User: A tryptophan on one of the target's helices lies in the site this minibinder covers. The target is a SLAP domain-containing protein from Bacillales, and the binder has 67 residues.

Target sequence: MQKLQYEPAWDKAISAQDRLLIEQVFQQTKEQDKRISCCLIRTAINHKQQKLIITLIHNRTDQQLKFRNTEISIITETEKITQNFTIDALQIPPFCSMPWTFIFDESIDFQFTEIKQIDIEI

Starting binder: NKFEELFDKYADKLKKYAEEGDKKKLKKLIIESDEELDKLIAESEDVNIAMVEAIKNALGLFESNVN

Co-folded model of the target and the binder:
């Protein structure tokens, strides 16, 4: 029922190793009660010192999921960090899961300590 | 589309270096491609926002492979 899909630029670029990793995360997380969920795949800091949160987003609804001024919250052991995103490139079909990298502004100061949860406020 | 052509220029090598685990070459190519993308954005009057978002997002995946 739930299907894994890739945005075209991702699909063109993703390595075999990362494809296998994302497929594994998909299989482990695709069946859950929450209608819309966001799973951590990996964190990084890019060459511009921006914080990257690579995620898998599950849309378990019968509606297309769009991101317009959408609040993303990173919940750690000690903090809750939020940033709003408008992502014209990302439209997640009904019952589809898609990976996406959230790029947080460099001015937002948080640590990649143990991230407990990523929330999408729809 | 100039942005798609730019990404196509780099995508195969980025993927190859990521698969080979050549972090040094991968990091260098990530920086080069991102700089050219930023230059193209600055030079263009008609920027396809969705395309740029998608390309920068895919580059983020490669960024995570060099750390």
């Amino acid at each position: 029922m739930q299907k894994l899909q890739y945005e075209p630029a991702w699909d063109k670029a993703i390595s075999a190793q990362d494809r296998l990793l994302i497929e594994q995360v998909f299989q482990q997380t695709k069946e859950q009660d929450k209608r819309i969920s966001c799973c951590l795949i990996r964190t990084a800091i890019n060459h511009k010192q921006q914080k990257l949160i690579i995620t898998l987003i599950h849309n378990r609804t019968d509606q297309q999921l769009k991101f317009r001024n959408t609040e993303i919250s990173i919940i750690t052991e000690t903090e809750k960090i939020t940033q709003n995103f408008t992502i014209d490139a990302l439209q997640i079909p009904p019952f589809c899961s898609m990976p996406w990298t959230f790029i947080f502004d460099e001015s937002i100061d948080f640590q990649f300590t143990e991230i407990k949860q990523i929330d999408i406020e729809i | 589309n100039k942005f798609e052509e730019l990404f196509d220029k780099y995508a195969d090598k980025l993927k190859k270096y990521a698969e080979e685990g050549d972090k040094k070459k991968l990091k260098k190519l990530i920086i080069e491609s991102d700089e050219e993308l930023d230059k193209l954005i600055a030079e263009s009057e008609d920027v396809n926002i969705a395309m740029v978002e998608a390309i920068k997002n895919a580059l983020g995946l490669f960024e995570s492979n060099v750390n």

How do they meet?

Expert: Every structure and binding effect described here is a computational prediction, not a measurement. That tryptophan is target Trp10, which meets Asn57, Ala58 and Leu61 of binder helix 3. Binder helix 1 lies against target Ala9, Lys12 and Ala13, while helix 2 faces target His47 and Lys48.

User: Is binding preserved, improved or reduced following p.Asn57Leu in the binder?

Expert: Greatly reduced, the prediction says. Asn57 hydrogen-bonds to target Trp10 and the backbone of Thr101. Leucine rests against target Trp100 and Ile103, but its side chain cannot form hydrogen bonds, which probably explains the loss. The starting binder remains the working design.

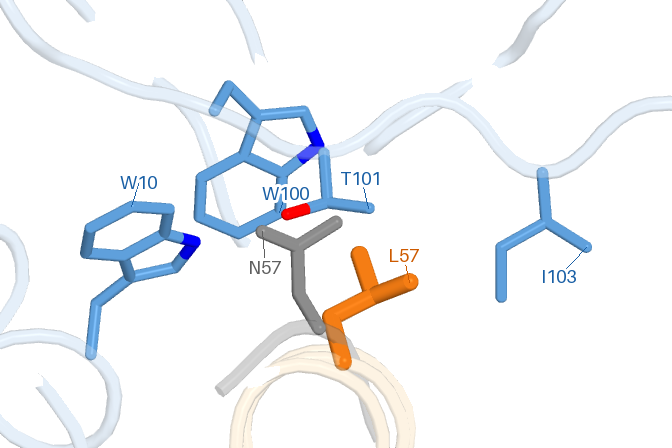
Binder p.Asn57Leu, with the old side chain in gray, the new one in orange, and target Trp10, Trp100, Thr101 and Ile103 in blue. These views use one predicted model apiece and draw its polar contacts as dashes; the text follows the consensus of the predictions, so the two can differ.

User: Suppose p.Ala58Val were present. Would this become a poorer binder?

Expert: No, it is predicted to be a far better one. Both residues contact target Ala9 and Trp10 from helix 3, so valine's extra methyl groups probably fill the same hydrophobic space more snugly. This candidate becomes the working design.

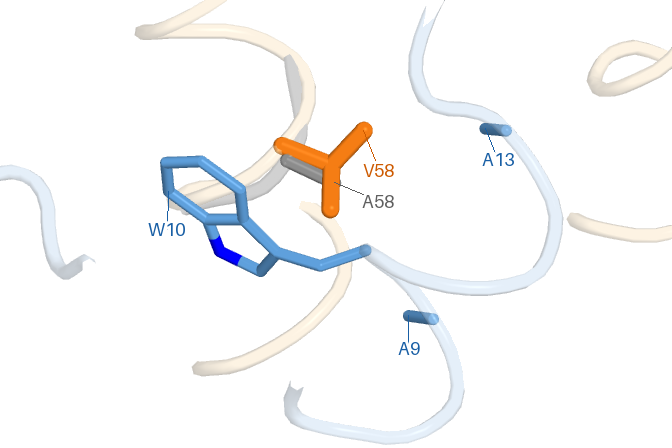
Binder p.Ala58Val beside target Ala9, Trp10 and Ala13.

User: Tell me whether p.Gly60Met affects binding.

Expert: It doesn't appear to in the prediction. Gly60, in helix 3, hardly reaches the target, whereas methionine meets target Asn46, Leu52 and Ile103. Losses elsewhere, including a hydrogen bond from the backbone of binder Asn57 to target Thr101, may offset that gain. Glycine stays.

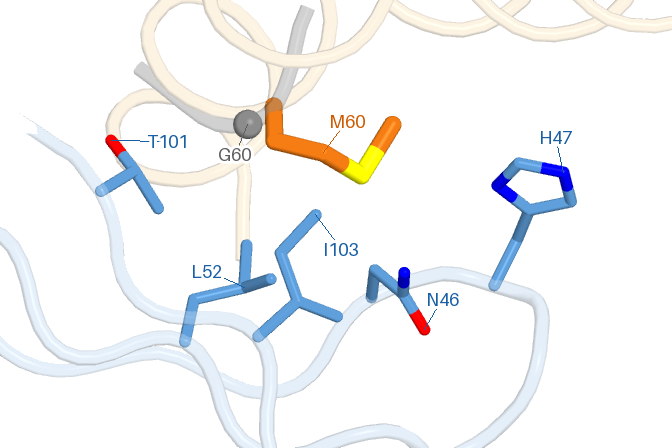
Binder p.Gly60Met near target Asn46, Leu52 and Ile103.

User: Is p.Lys56Trp a favourable change?

Expert: It is predicted to be neutral. The substitution removes a positive charge on helix 3 from the vicinity of target Lys48, but tryptophan only grazes target Ile103, and binder Asn57 loses its hydrogen bond to target Trp10. These effects may cancel. The working design keeps Lys56.

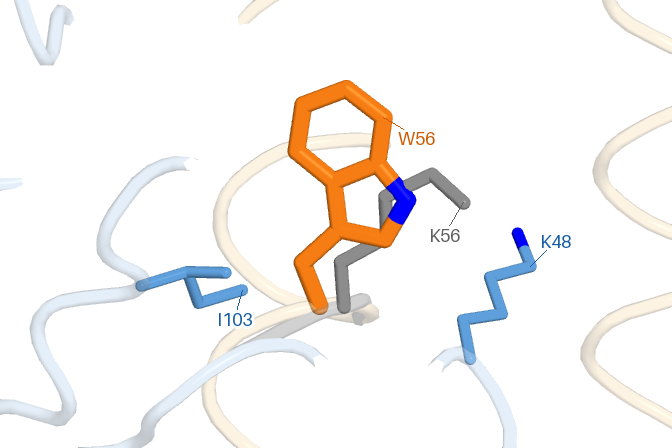
Binder p.Lys56Trp with target Lys48 and Ile103.

User: Does p.Ala54Leu weaken or strengthen the binder's grip?

Expert: It sharply weakens the predicted grip. Binder Ala54, in helix 3, just brushes target Glu7, Ala9, Ala89 and Trp100. Leucine presses against Glu7, Ala89 and Trp100, while binder Phe7 loses contact with target Lys12 and Ala13. The added bulk may shift the binder out of position. Alanine stays.

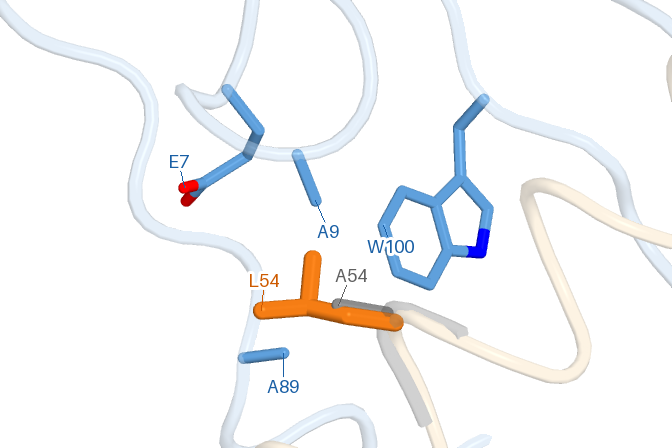
Binder p.Ala54Leu among target Glu7, Ala9, Ala89 and Trp100.

User: Any binding penalty from p.Phe7Glu?

Expert: Yes, a predicted penalty. Phe7, in helix 1, covers target Ala9, Lys12 and Ala13. Glutamate keeps the Ala9 contact and forms a salt bridge with Lys12, but this apparently cannot replace the ring's nonpolar packing. Phe7 is retained.

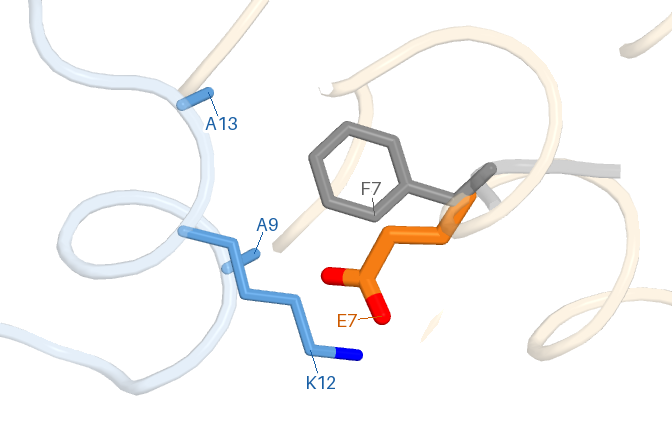
Binder p.Phe7Glu beside target Ala9, Lys12 and Ala13.

User: Is binding preserved, improved or reduced following p.Asn67Gln?

Expert: Preserved, as modelled. Either amide at the binder's tail hydrogen-bonds to the backbone of target Ile45, which may be why little changes. Glutamine adds contact with target Ala44, while binder Ser64 parts from target Ile54. Asn67 stays.

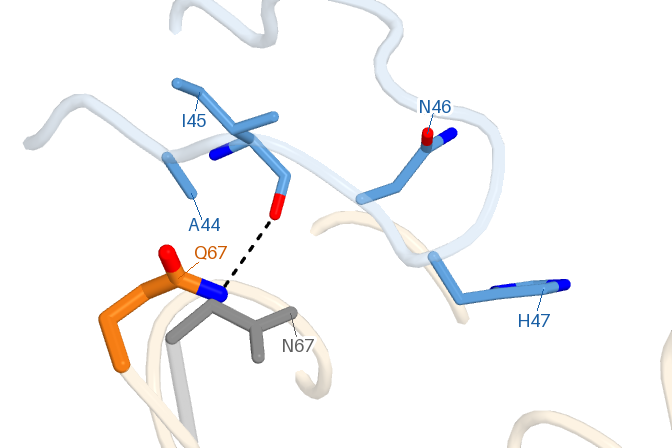
Binder p.Asn67Gln alongside target Ala44, Ile45, Asn46 and His47.

User: Suppose p.Ala54Gln were present. Would binding be poorer?

Expert: Yes, it is predicted to be poorer. Glutamine lies against target Glu7, which alanine only skims, and binder Glu53 gains contact with target Trp100. Those gains don't explain the decline, but since leucine also does worse here, space seems limited. The working design keeps Ala54.

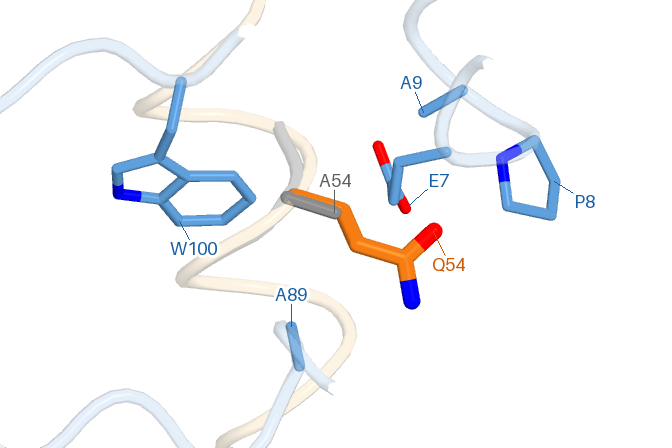
Binder p.Ala54Gln among target Glu7, Ala9, Ala89 and Trp100.

User: Tell me whether p.Val58Phe affects binding.

Expert: It seems to: predicted binding weakens greatly. Phenylalanine keeps valine's contacts with target Ala9 and Trp10 and extends to Ala13. However, binder Phe7 loses its own contact with Ala13, and binder Asn57 its hydrogen bond to Trp10. The ring probably overfills a space that suits valine, so Val58 stays.

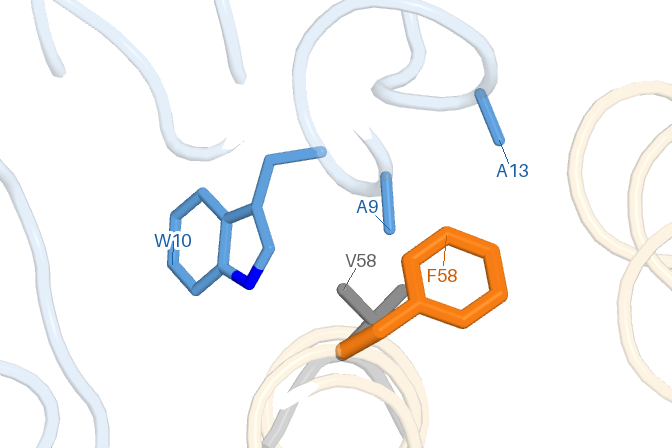
Binder p.Val58Phe beside target Ala9, Trp10 and Ala13.

User: Would p.Glu63Tyr be favourable for binding?

Expert: Neither favourable nor harmful, by prediction. Like glutamate at this helix 3 position, tyrosine contacts target Asn46 and Leu52 and hydrogen-bonds to His47. The bond to the His47 backbone goes, as does binder Asp34's salt bridge with target Lys48, at no apparent net cost. Glu63 is retained.

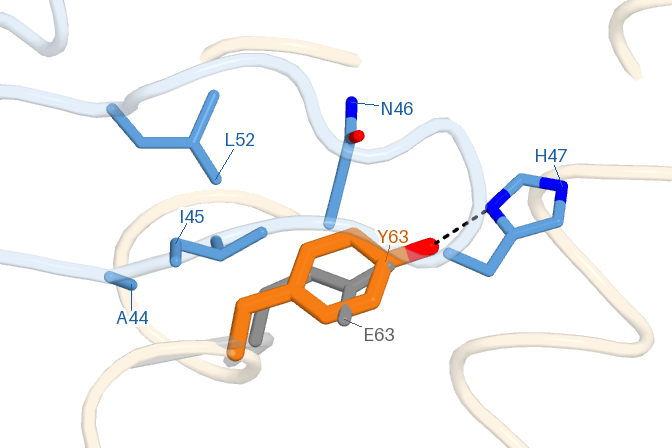
Binder p.Glu63Tyr near target Asn46, His47 and Leu52.

User: Does p.Phe7Met weaken or strengthen the grip?

Expert: It weakens the computed grip. Methionine is hydrophobic, but it only grazes target Ala9 and Ala13 and gives up the ring's contact with Lys12. Binder Asn57 also loses its bond to target Trp10. A slender, flexible chain may cover this patch poorly. Phe7 stays.

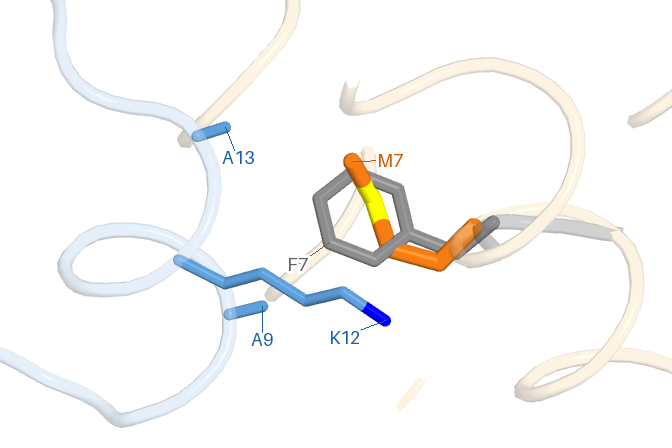
Binder p.Phe7Met with target Ala9, Lys12 and Ala13.

User: Any binding penalty from p.Glu53Gln?

Expert: None is predicted, and no bonus either. Glu53, in helix 3, hydrogen-bonds to the backbone of target Asp88 and Ala89, close to Asp88's negative charge. Glutamine keeps those bonds, adds another to the target Thr86 backbone and removes the repulsion. Losses elsewhere, including binder Asn57's bond to target Trp10, may balance this. Glu53 stays.

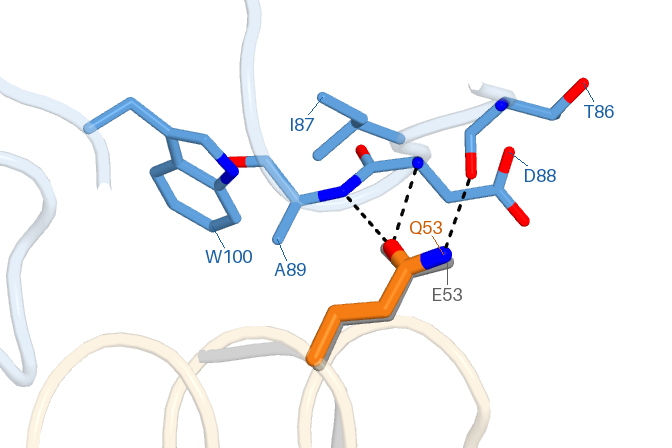
Binder p.Glu53Gln alongside target Thr86, Ile87, Asp88 and Ala89.

User: Is binding preserved, improved or reduced with p.Gly60Tyr?

Expert: Preserved, in the prediction. Tyrosine settles against target Leu52 and Ile103 where glycine offers almost no contact, while binder Glu19 loses its interactions with target Ser15, Ala16 and Gln17. As with methionine, local gains seem to be traded for losses elsewhere. The working design keeps Gly60.

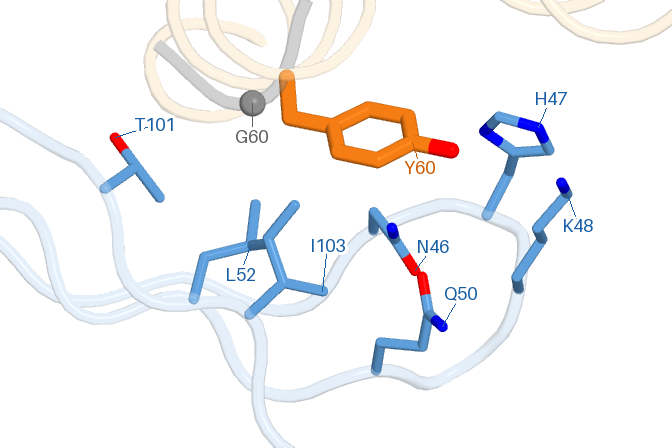
Binder p.Gly60Tyr near target Asn46, Leu52, Thr101 and Ile103.

User: Suppose p.Asn57Leu were present now, alongside Val58. Would this candidate bind more poorly?

Expert: Yes, far more poorly, as modelled. Leucine touches target Glu7, Trp10, Trp100 and Thr101, but asparagine's hydrogen bonds to Trp10 and Thr101 are gone, and binder Phe7 loses some packing. With either residue at binder position 58, nonpolar contact seems a poor replacement for those bonds. Leucine is not adopted.

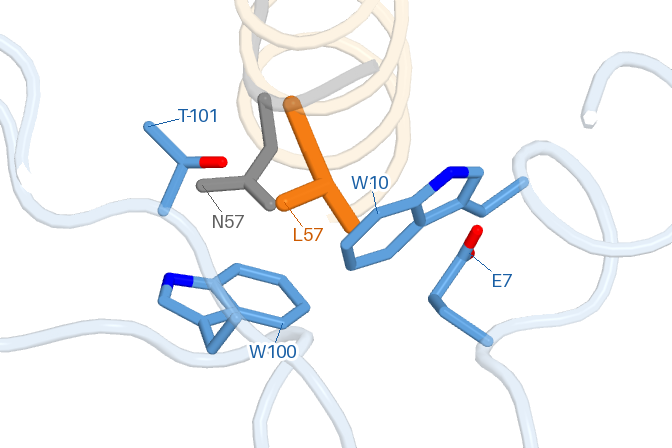
Binder p.Asn57Leu among target Glu7, Trp10, Trp100 and Thr101.

User: Tell me whether p.Leu61Tyr affects binding.

Expert: It doesn't appear to change predicted binding. Tyrosine preserves leucine's contacts from helix 3 to target Trp10 and Ile14, reaches target Ile54 and hydrogen-bonds to target Asp18. Binder Phe7 and Glu19 lose some interactions, perhaps cancelling the benefit. Leu61 stays.

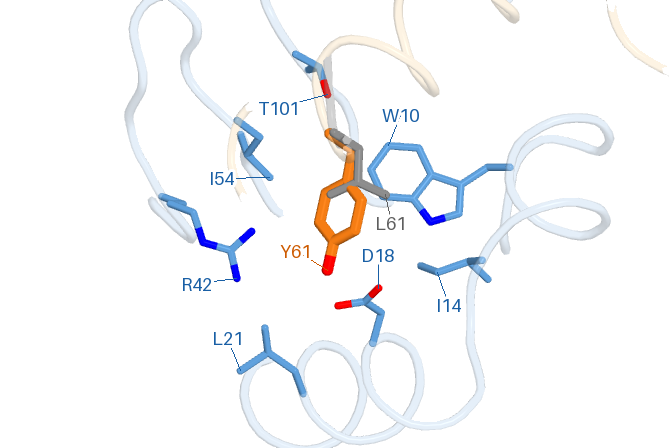
Binder p.Leu61Tyr with target Trp10, Ile14, Asp18 and Ile54.

User: Is p.Asn57Ser a favourable change?

Expert: Yes, it is predicted to be favourable. Serine keeps the hydrogen bonds to target Trp10 and Thr101 and the contact with Trp100, though it packs less extensively than asparagine. Binder Ala54 also regains contact with target Glu7. The small hydroxyl side chain may satisfy the same partners with less crowding. This candidate, carrying Ser57 and Val58, becomes the working design.

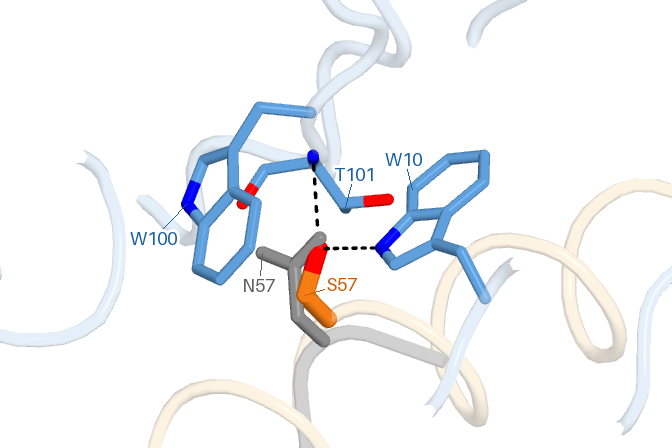
Binder p.Asn57Ser beside target Trp10, Trp100 and Thr101.

User: Does p.Phe7Leu weaken or strengthen the grip?

Expert: Neither, the predicted grip is essentially unchanged. Leucine holds on to target Ala9 and Lys12, and although it leaves Ala13, binder Ala11 picks up that contact. A branched hydrophobic side chain apparently serves here about as well as the ring. Phe7 is retained.

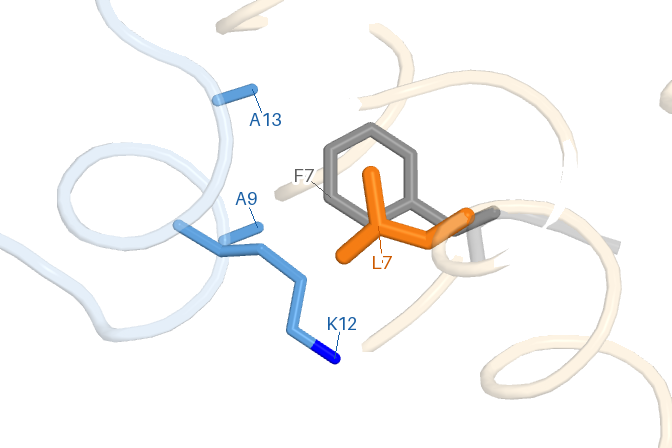
Binder p.Phe7Leu near target Ala9, Lys12 and Ala13.

User: Any binding penalty from p.Ser64Ala?

Expert: None is expected, nor any bonus. Alanine at this helix 3 position still touches target Arg42, but loses serine's hydrogen bond to it and the contact with target Ile54. Those interactions seem to contribute little. Ser64 stays.

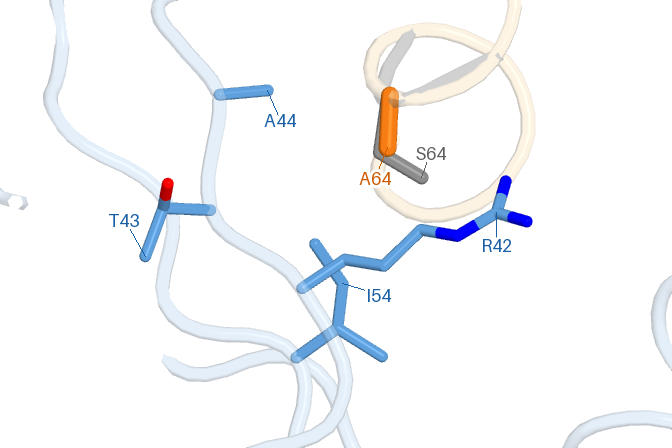
Binder p.Ser64Ala alongside target Arg42, Thr43, Ala44 and Ile54.

User: Which candidate ranks best overall?

Expert: The one combining p.Ala58Val and p.Asn57Ser, which is predicted to bind far better than the starting binder and has a confidently modelled interface.

Its sequence: NKFEELFDKYADKLKKYAEEGDKKKLKKLIIESDEELDKLIAESEDVNIAMVEAIKSVLGLFESNVN

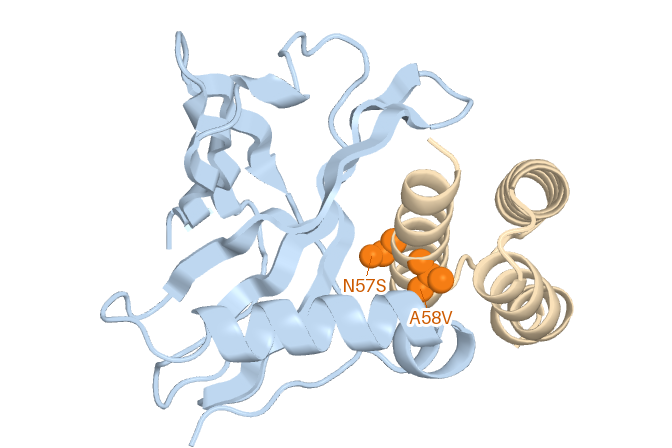
The whole complex, with the target in pale blue, the binder in pale orange, and binder Ser57 and Val58 as orange spheres.

User: What does this target want from a binder?

Expert: The predictions favour a close fit of binder helix 3 around target Trp10 and Trp100. Binder position 57 does best with a small polar side chain that hydrogen-bonds to target Trp10 and Thr101: serine beats asparagine, and leucine is far worse. Position 58 prefers a compact hydrophobic group, with valine well ahead of both alanine and phenylalanine. Position 54 is best kept small, as alanine. On helix 1, position 7 favours phenylalanine or leucine against target Ala9 and Lys12, while glutamate and methionine are best avoided.

The substitutions tried at binder positions 53, 56, 60, 61, 63, 64 and 67 leave predicted binding about the same, even when they add contacts or relieve repulsion. The largest predicted losses come from removing the polar group at 57 or putting too much bulk at 54 or 58.